Target, a Sphingomonas 5-formyltetrahydrofolate cyclo-ligase: MAVPSPPAPDKSALRAAARAARAALGESRPVIAPRPELLSLLAPGLTIATYAPMGGEADPAPLASAAVAAGCALALPHVIDRPTPIRFLRWREDDALVAGPFGLQQPVDHMEEVAPDLILTPLVAFDRTLARLGQGAGHYDRAFARYPAAHRIGVAFCVQEVDRLPTDPWDMPLHAIITEREWITA

Starting design, a 66-residue minibinder with two helices: SEREERAEEILEEMRKVKKELRKAFQKYVRHINNPDVSSEEVEEALEEFLEILAEYQKLRKELQAL

In silico complex, binder last:
């Protein structure tokens, strides 16, 4: 008698649980500080894609500031709509941001498009296999496919960890996850 | 205008704080690369960097709100 495969985990329930865990931090959100392992990936002339946090996402600003101090340039995602792949546009920390789709803050659309060397990646949940669960629009999955040579670094609070996320064989896992407590690799 | 003058003041202060931020970051990097520096001294350098960053982010938020 064959044991049936378990049903796929419910991504909606996992997002809700992880968002609740993140919301429970309230105003006591820890800072995600630059760790030596991240610093070892930075060098002058590299382009680091960061993001403008929304919806309780972990703030990558300390990591982006470390990258600038190490001589890197920054980029931010620019979103047109759900089916259009995101672009990464050059951005400096004191440049103004404009409203974009889905409540995003993003650079003005005439800034230089760049190919990032490292992508700081927001997420709702992650697991120890370096799988991530995003908002569900698939934008970062498509960005990873477009820029496969870029280092993929998830930025998260430790409370966003789950035991196991559903994955497909073609998913591109993160290379590492940085939290307020640790640097997580395979 | 007064808004424009305030924006220029904030930008100038951000430039000053950014210079201090880079100095604090460089100190932190020197400390983590030096095996003779105690873990307490490394943590203090990191805290200094993060405090200056918080000041910079506060200014950036004030600028955005204009």
């Amino acid at each position: 008698m064959a044991v049936p495969s378990p049903p796929a985990p419910d991504k909606s329930a996992l997002r809700a649980a992880a968002r609740a865990a993140r919301a429970a931090l309230g105003e006591s959100r820890p800072v995600i500080a630059p760790r030596p392992e991240l610093l070892s990936l930075l060098a002058p002339g590299l382009t680091i894609a960061t993001y403008a946090p929304m919806g309780g996402e972990a703030d990558p600003a300390p990591l982006a500031s470390a990258a600038v101090a190490a001589g890197c340039a920054l980029a931010l995602p620019h979103v047109i709509d759900r089916p259009t792949p995101i672009r990464f546009l050059r951005w400096r920390e004191d440049d103004a941001l404009v409203a974009g789709p889905f409540g995003l803050q993003q650079p003005v659309d005439h800034m230089e498009e760049v190919a990032p060397d490292l992508i700081l990646t927001p997420l709702v949940a992650f697991d120890r296999t370096l799988a991530r669960l995003g908002q569900g629009a698939g934008h970062y999955d498509r960005a990873f496919a477009r820029y496969p040579a870029a280092h993929r670094i998830g930025v998260a609070f430790c409370v966003q960890e789950v035991d196991r996320l559903p994955t497909d064989p073609w998913d591109m896992p993160l290379h590492a996850i940085i939290t307020e407590r640790e640097w997580i690799t395979a | 205008s007064e808004r424009e003058e305030r924006a220029e003041e904030i930008l100038e202060e951000m430039r000053k704080v950014k210079k201090e931020l880079r100095k604090a970051f460089q100190k932190y990097v020197r400390h983590i690369n030096n095996p003779d520096v105690s873990s307490e001294e490394v943590e203090e350098a990191l805290e200094e960097f993060l405090e200056i960053l918080a000041e910079y982010q506060k200014l950036r938020k004030e600028l955005q709100a204009l």

The target site includes a loop running through V31, A33 and P34, helical residues P36 and L39, a helical face from A61 to A70, and an acidic loop containing E93, D94 and D95. Every structure and outcome here is a model's prediction, unverified by measurement.

Substitutions are always in the binder. Each variant is made from, and compared with, the template: the best design so far, initially the starting one.

Problem. How does Y28F/Q57R compare with the starting design?

Solution. It is strongly disfavored by the calculation. Binder Y28 hydrogen-bonds to the backbone of target P34, while Q57 only grazes target A61. Phenylalanine lacks the hydroxyl for that bond, a plausible cost, but the variant cannot be placed reliably and R57 may share the blame.

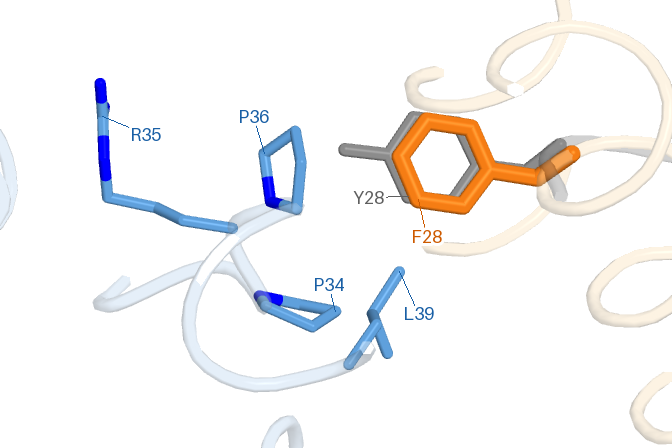
Y28F near target P34, P36 and L39, with the old side chain gray, the new one orange and target residues blue. Only one of the repeated predictions is pictured each time, with dashes for its possible hydrogen bonds; the text counts only contacts that most of the models share.

Problem. What is expected of I32F/R60Y?

Solution. It is expected to hurt badly. Binder I32 rests against target P36, and R60 lies at the edge of target E93. A ring might crowd the proline, and tyrosine removes a positive charge beside the acidic loop. With no dependable pose, both explanations remain guesses.

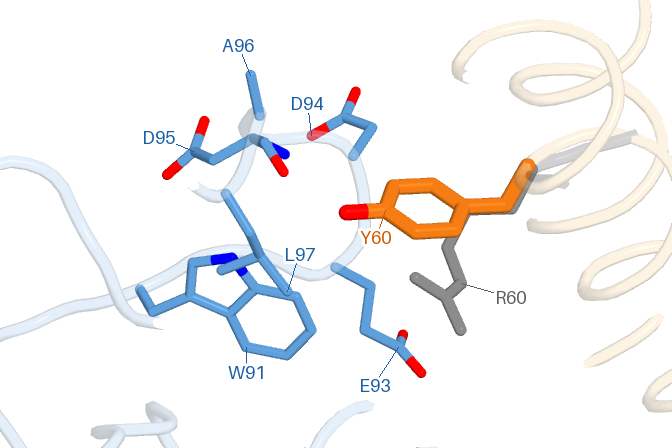
R60Y near target W91, E93 and D94, with the variant laid onto the template's pose.

Problem. How does Y56L/Q64R fare?

Solution. It is a far better predicted binder and becomes the template. Binder L56 gives up the tyrosine's packing on target E93, and R64 brushes E93 where glutamine brushed A96, L97 and Q105. The gains lie elsewhere: binder K18 and R60 form salt bridges with target D94 and E93 respectively, and F49 meets target S65. Removing the bulky ring may let these charges pair, though neither substitution is tested alone.

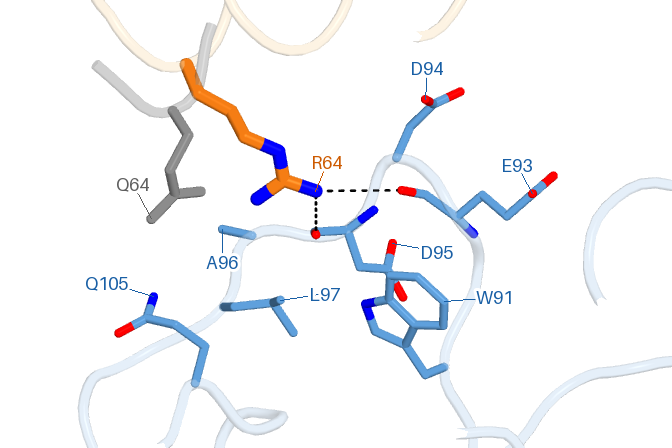
Q64R beside target E93, A96, L97 and Q105.

Problem. What follows from L53R/R64N?

Solution. The prediction hardly changes, so the template stays. Binder L53 packs against target P62 and S65, and R64 is marginally in reach of E93. Neither replacement holds a steady contact, and the pose shifts. The contacts do not explain why this costs so little.

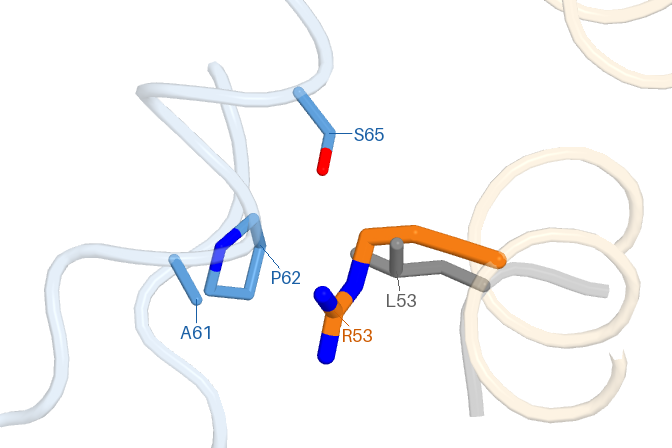
L53R by target A61, P62 and S65.

Problem. Where does L50D/R60N stand against the template?

Solution. It is a much poorer predicted binder, with no reliable pose. Binder L50 covers target V31 and P62, a nonpolar patch where a carboxylate would be costly to bury. Neutral asparagine also cannot reproduce the salt bridges from R60 to target E93 and D94. Either loss could matter.

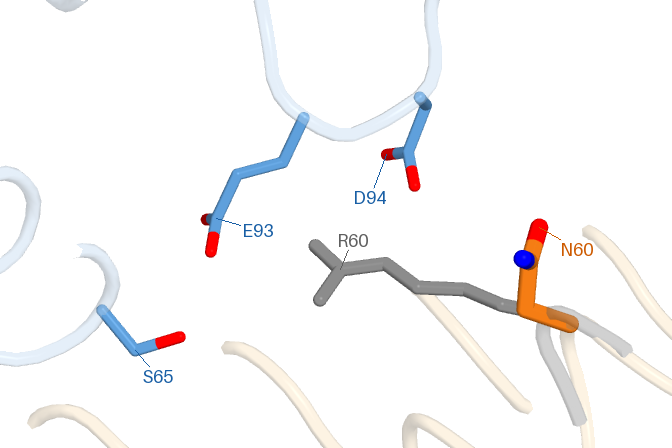
R60N near target E93 and D94, with the variant overlaid on the template's pose.

Problem. What does the calculation make of L11Q/L53V?

Solution. It favors this variant, which becomes the template. Binder position 11 has no steady contact before or after. V53 keeps target P62 but lets go of S65, while binder L50 gains target A33, and Q57 packs on target A61 and hydrogen-bonds to D59. The shorter valine may let its neighbors settle closer, although a contribution from Q11 is not excluded.

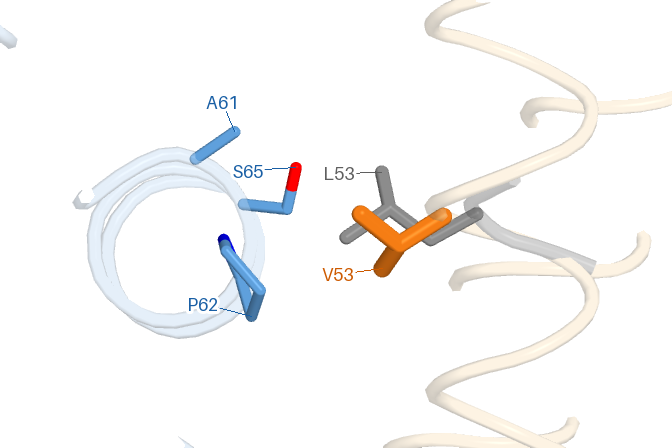
L53V facing target A61, P62 and S65.

Problem. What is the effect of Q11L/F25A/D36E/Q57E?

Solution. It is expected to hurt greatly. Binder F25 spans target L39, A66, A69 and A70, whereas alanine only skims S65 and A69. E57 loses the glutamine's contacts with target D59 and A61, and positions 11 and 36 remain off the interface. The pose shifts, bringing binder Q26 and V29 onto target A69 but costing contacts at L46, F49 and L50. Losing the ring is a likely cause, and an acid near target D59 may add to it.

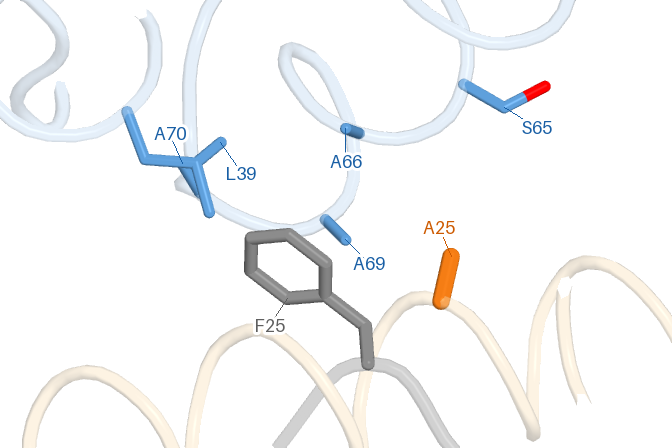
F25A opposite target L39, A66, A69 and A70.

Problem. How does L50S/R64M compare?

Solution. The calculation heavily disfavors it. Of the leucine's target partners V31, A33 and P62, binder S50 retains only V31. M64 packs on target L97 and Q105, replacing the backbone hydrogen bonds R64 makes to E93 and D95 in this template. The salt bridge from binder R60 to target E93 also goes. Some new packing along the first helix apparently cannot offset these losses.

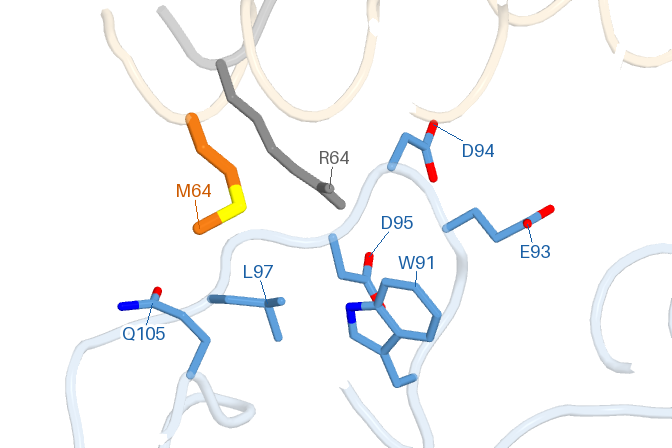
R64M among target E93, D95, L97 and Q105.

Problem. What happens with R22K/E40A?

Solution. The outcome is essentially level, and the template is kept. Neither original residue has a steady target contact here. Binder K22 just reaches target A69 and A40 stays clear, consistent with peripheral positions that tolerate these changes.

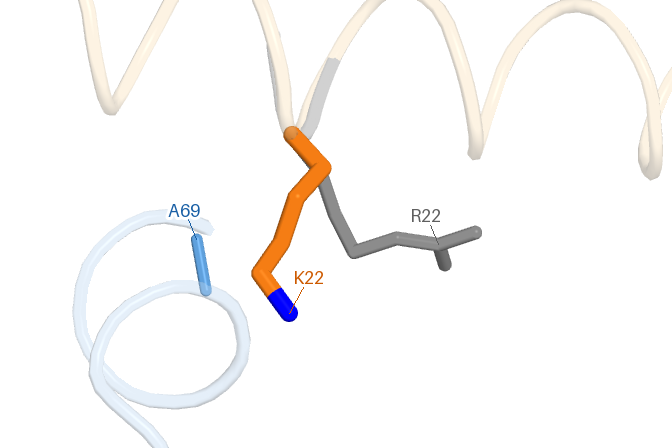
R22K near target A69.

Problem. What is predicted for F25S/L50V?

Solution. It is a far poorer predicted binder. Binder S25 trades the ring's broad nonpolar packing for a hydrogen bond to target S65, and V50 keeps target V31 but loses A33 and P62. The pose moves, and binder L46 leaves target A33 and P34. Despite a new salt bridge from binder R22 to target D94, these smaller side chains seem to leave too much nonpolar surface uncovered.

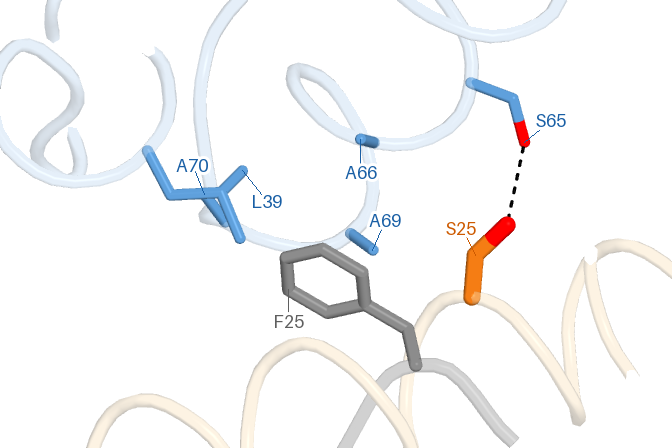
F25S with target L39, S65, A66, A69 and A70.

Problem. How does I32V/N33K perform?

Solution. The calculation is about indifferent, and the template stands. Binder V32 sits on target P36 as isoleucine does, suggesting that the extra carbon is dispensable. Position 33 has no lasting contact as either asparagine or lysine.

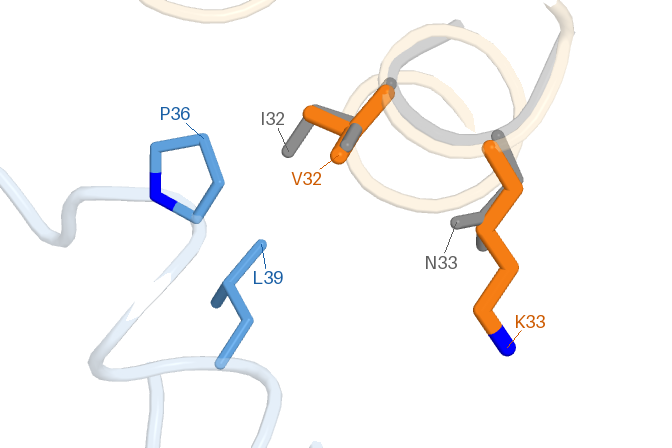
I32V/N33K near target P36 and L39.

Problem. What comes of L46V/L50E?

Solution. It is strongly disfavored, and the model finds no trustworthy pose. Binder L46 packs on target A33 and P34, next to L50 on V31, A33 and P62. Shortening one leucine and charging the other probably spoils this hydrophobic cluster, but their separate effects are unknown.

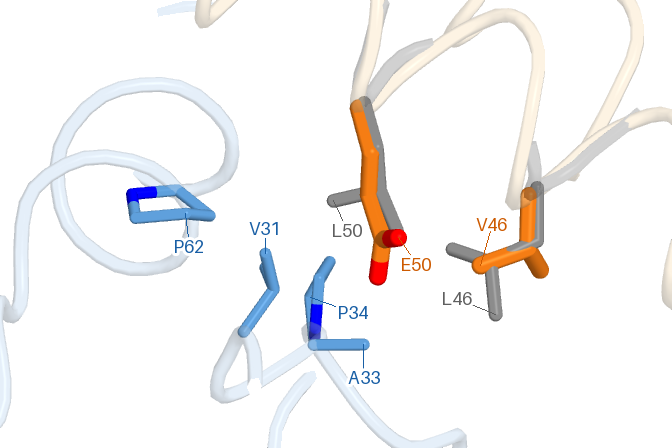
L46V/L50E near target V31, A33, P34 and P62, with the variant superimposed on the template's pose.

Problem. What should we expect from Y28R/I32A?

Solution. It is expected to hurt a great deal. Binder R28 preserves both the hydrogen bond to the target P34 backbone and the packing on L39, but A32 loses target P36. Binder L46, F49 and R64 each shed a contact too. Alanine may be too short, or flexible arginine a poor stand-in for the ring; keeping the hydrogen bond is evidently not enough.

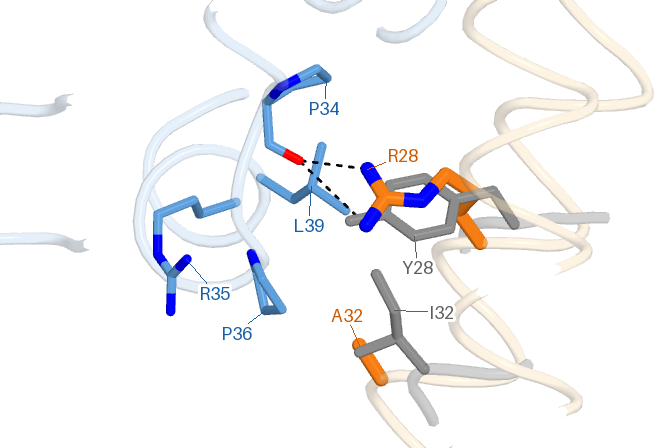
Y28R/I32A alongside target P34, P36 and L39.

Problem. How is L21R/F25L judged?

Solution. It comes out roughly even and is not carried forward. Binder L25 holds target A66, A69 and A70 but loses L39. Where L21 only grazes target S65, R21 hydrogen-bonds to it, packs on V68 and A69, and forms a salt bridge with E93. These gains may balance the smaller residue at 25 and the contacts lost by binder Q57 and R64.

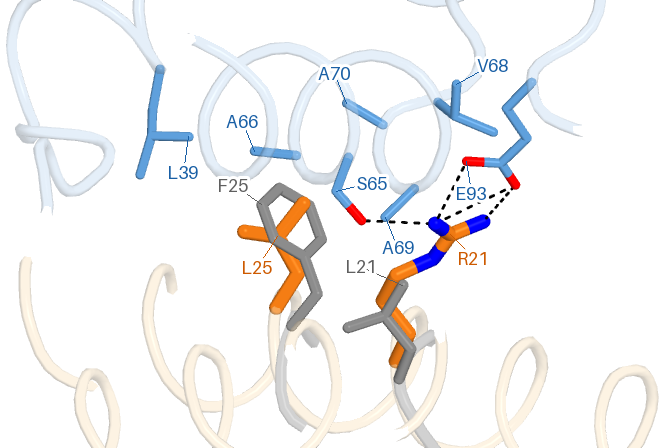
L21R/F25L against target S65, A66, V68, A69, A70 and E93.

Problem. What about F25L/L46W?

Solution. It is a much poorer predicted binder and has no dependable pose. Tryptophan may be too bulky for the place binder L46 occupies on target A33 and P34. F25L is tolerated alongside L21R, which casts suspicion on W46, but L25 may have needed that arginine's support on the target's alanine-rich helix.

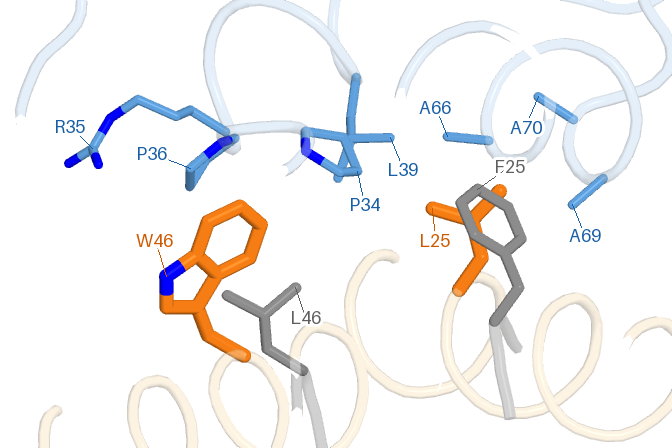
F25L/L46W near target P34, L39, A66 and A69, with the variant placed on the template's pose.

Problem. How does K18M/L21I/R22K/I32V fare?

Solution. It is favored by the calculation and becomes the template. Binder M18 exchanges a salt bridge to target D94 for packing along E93 and D94. I21 still only skims target S65, K22 packs on A69, and V32 keeps P36. Binder Q11 gains a hydrogen bond to the target D94 backbone, and M14 and R15 pack on that residue, although Q57, R60 and R64 each lose a polar contact. R22K and I32V both appear in earlier neutral variants, so the gain may come from positions 18 and 21 seating the first helix against the acidic loop. No variant isolates this.

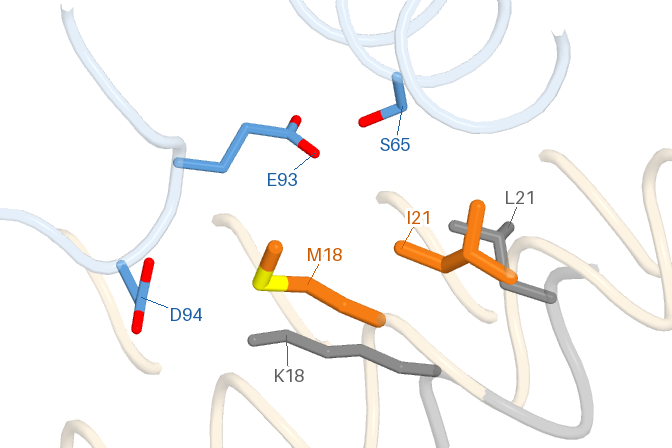
K18M/L21I beside target S65, E93 and D94.

This last template is the best overall. It carries L11Q/K18M/L21I/R22K/I32V/L53V/Y56L/Q64R and is a far better predicted binder than the start, with a confidently modelled interface.

Final design: SEREERAEEIQEEMRKVMKEIKKAFQKYVRHVNNPDVSSEEVEEALEEFLEIVAELQKLRKELRAL

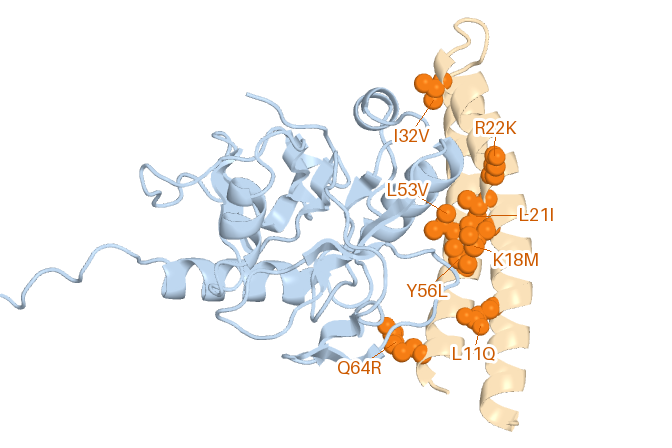
The final complex, with the target pale blue, the binder pale orange and side chains that differ from the start as orange spheres.

The predictions favor a binder with a well-fitted hydrophobic center, though every variant combines substitutions, so individual preferences are inferred. Binder position 25 needs a large nonpolar side chain over target A66, A69 and A70; phenylalanine also reaches L39, and leucine holds up only in the variant with R21. Leucines at 46 and 50, with F49, cover target V31, A33, P34 and P62. Tyrosine at 28 supplies a hydrogen bond to the target P34 backbone, valine or isoleucine at 32 fits P36, and valine at 53 suits P62.

At the target's acidic loop, the calculation favors a mix of packing and polar contacts: binder M14, M18 and L56 lie along E93 and D94, R15 forms a salt bridge with D94, and Q11 and R60 hydrogen-bond to the backbone.

The changes to avoid are those found in strongly disfavored variants: alanine or serine at binder position 25, smaller or acidic residues at 50, valine or tryptophan at 46, alanine or phenylalanine at 32, and replacement of Y28 or R60.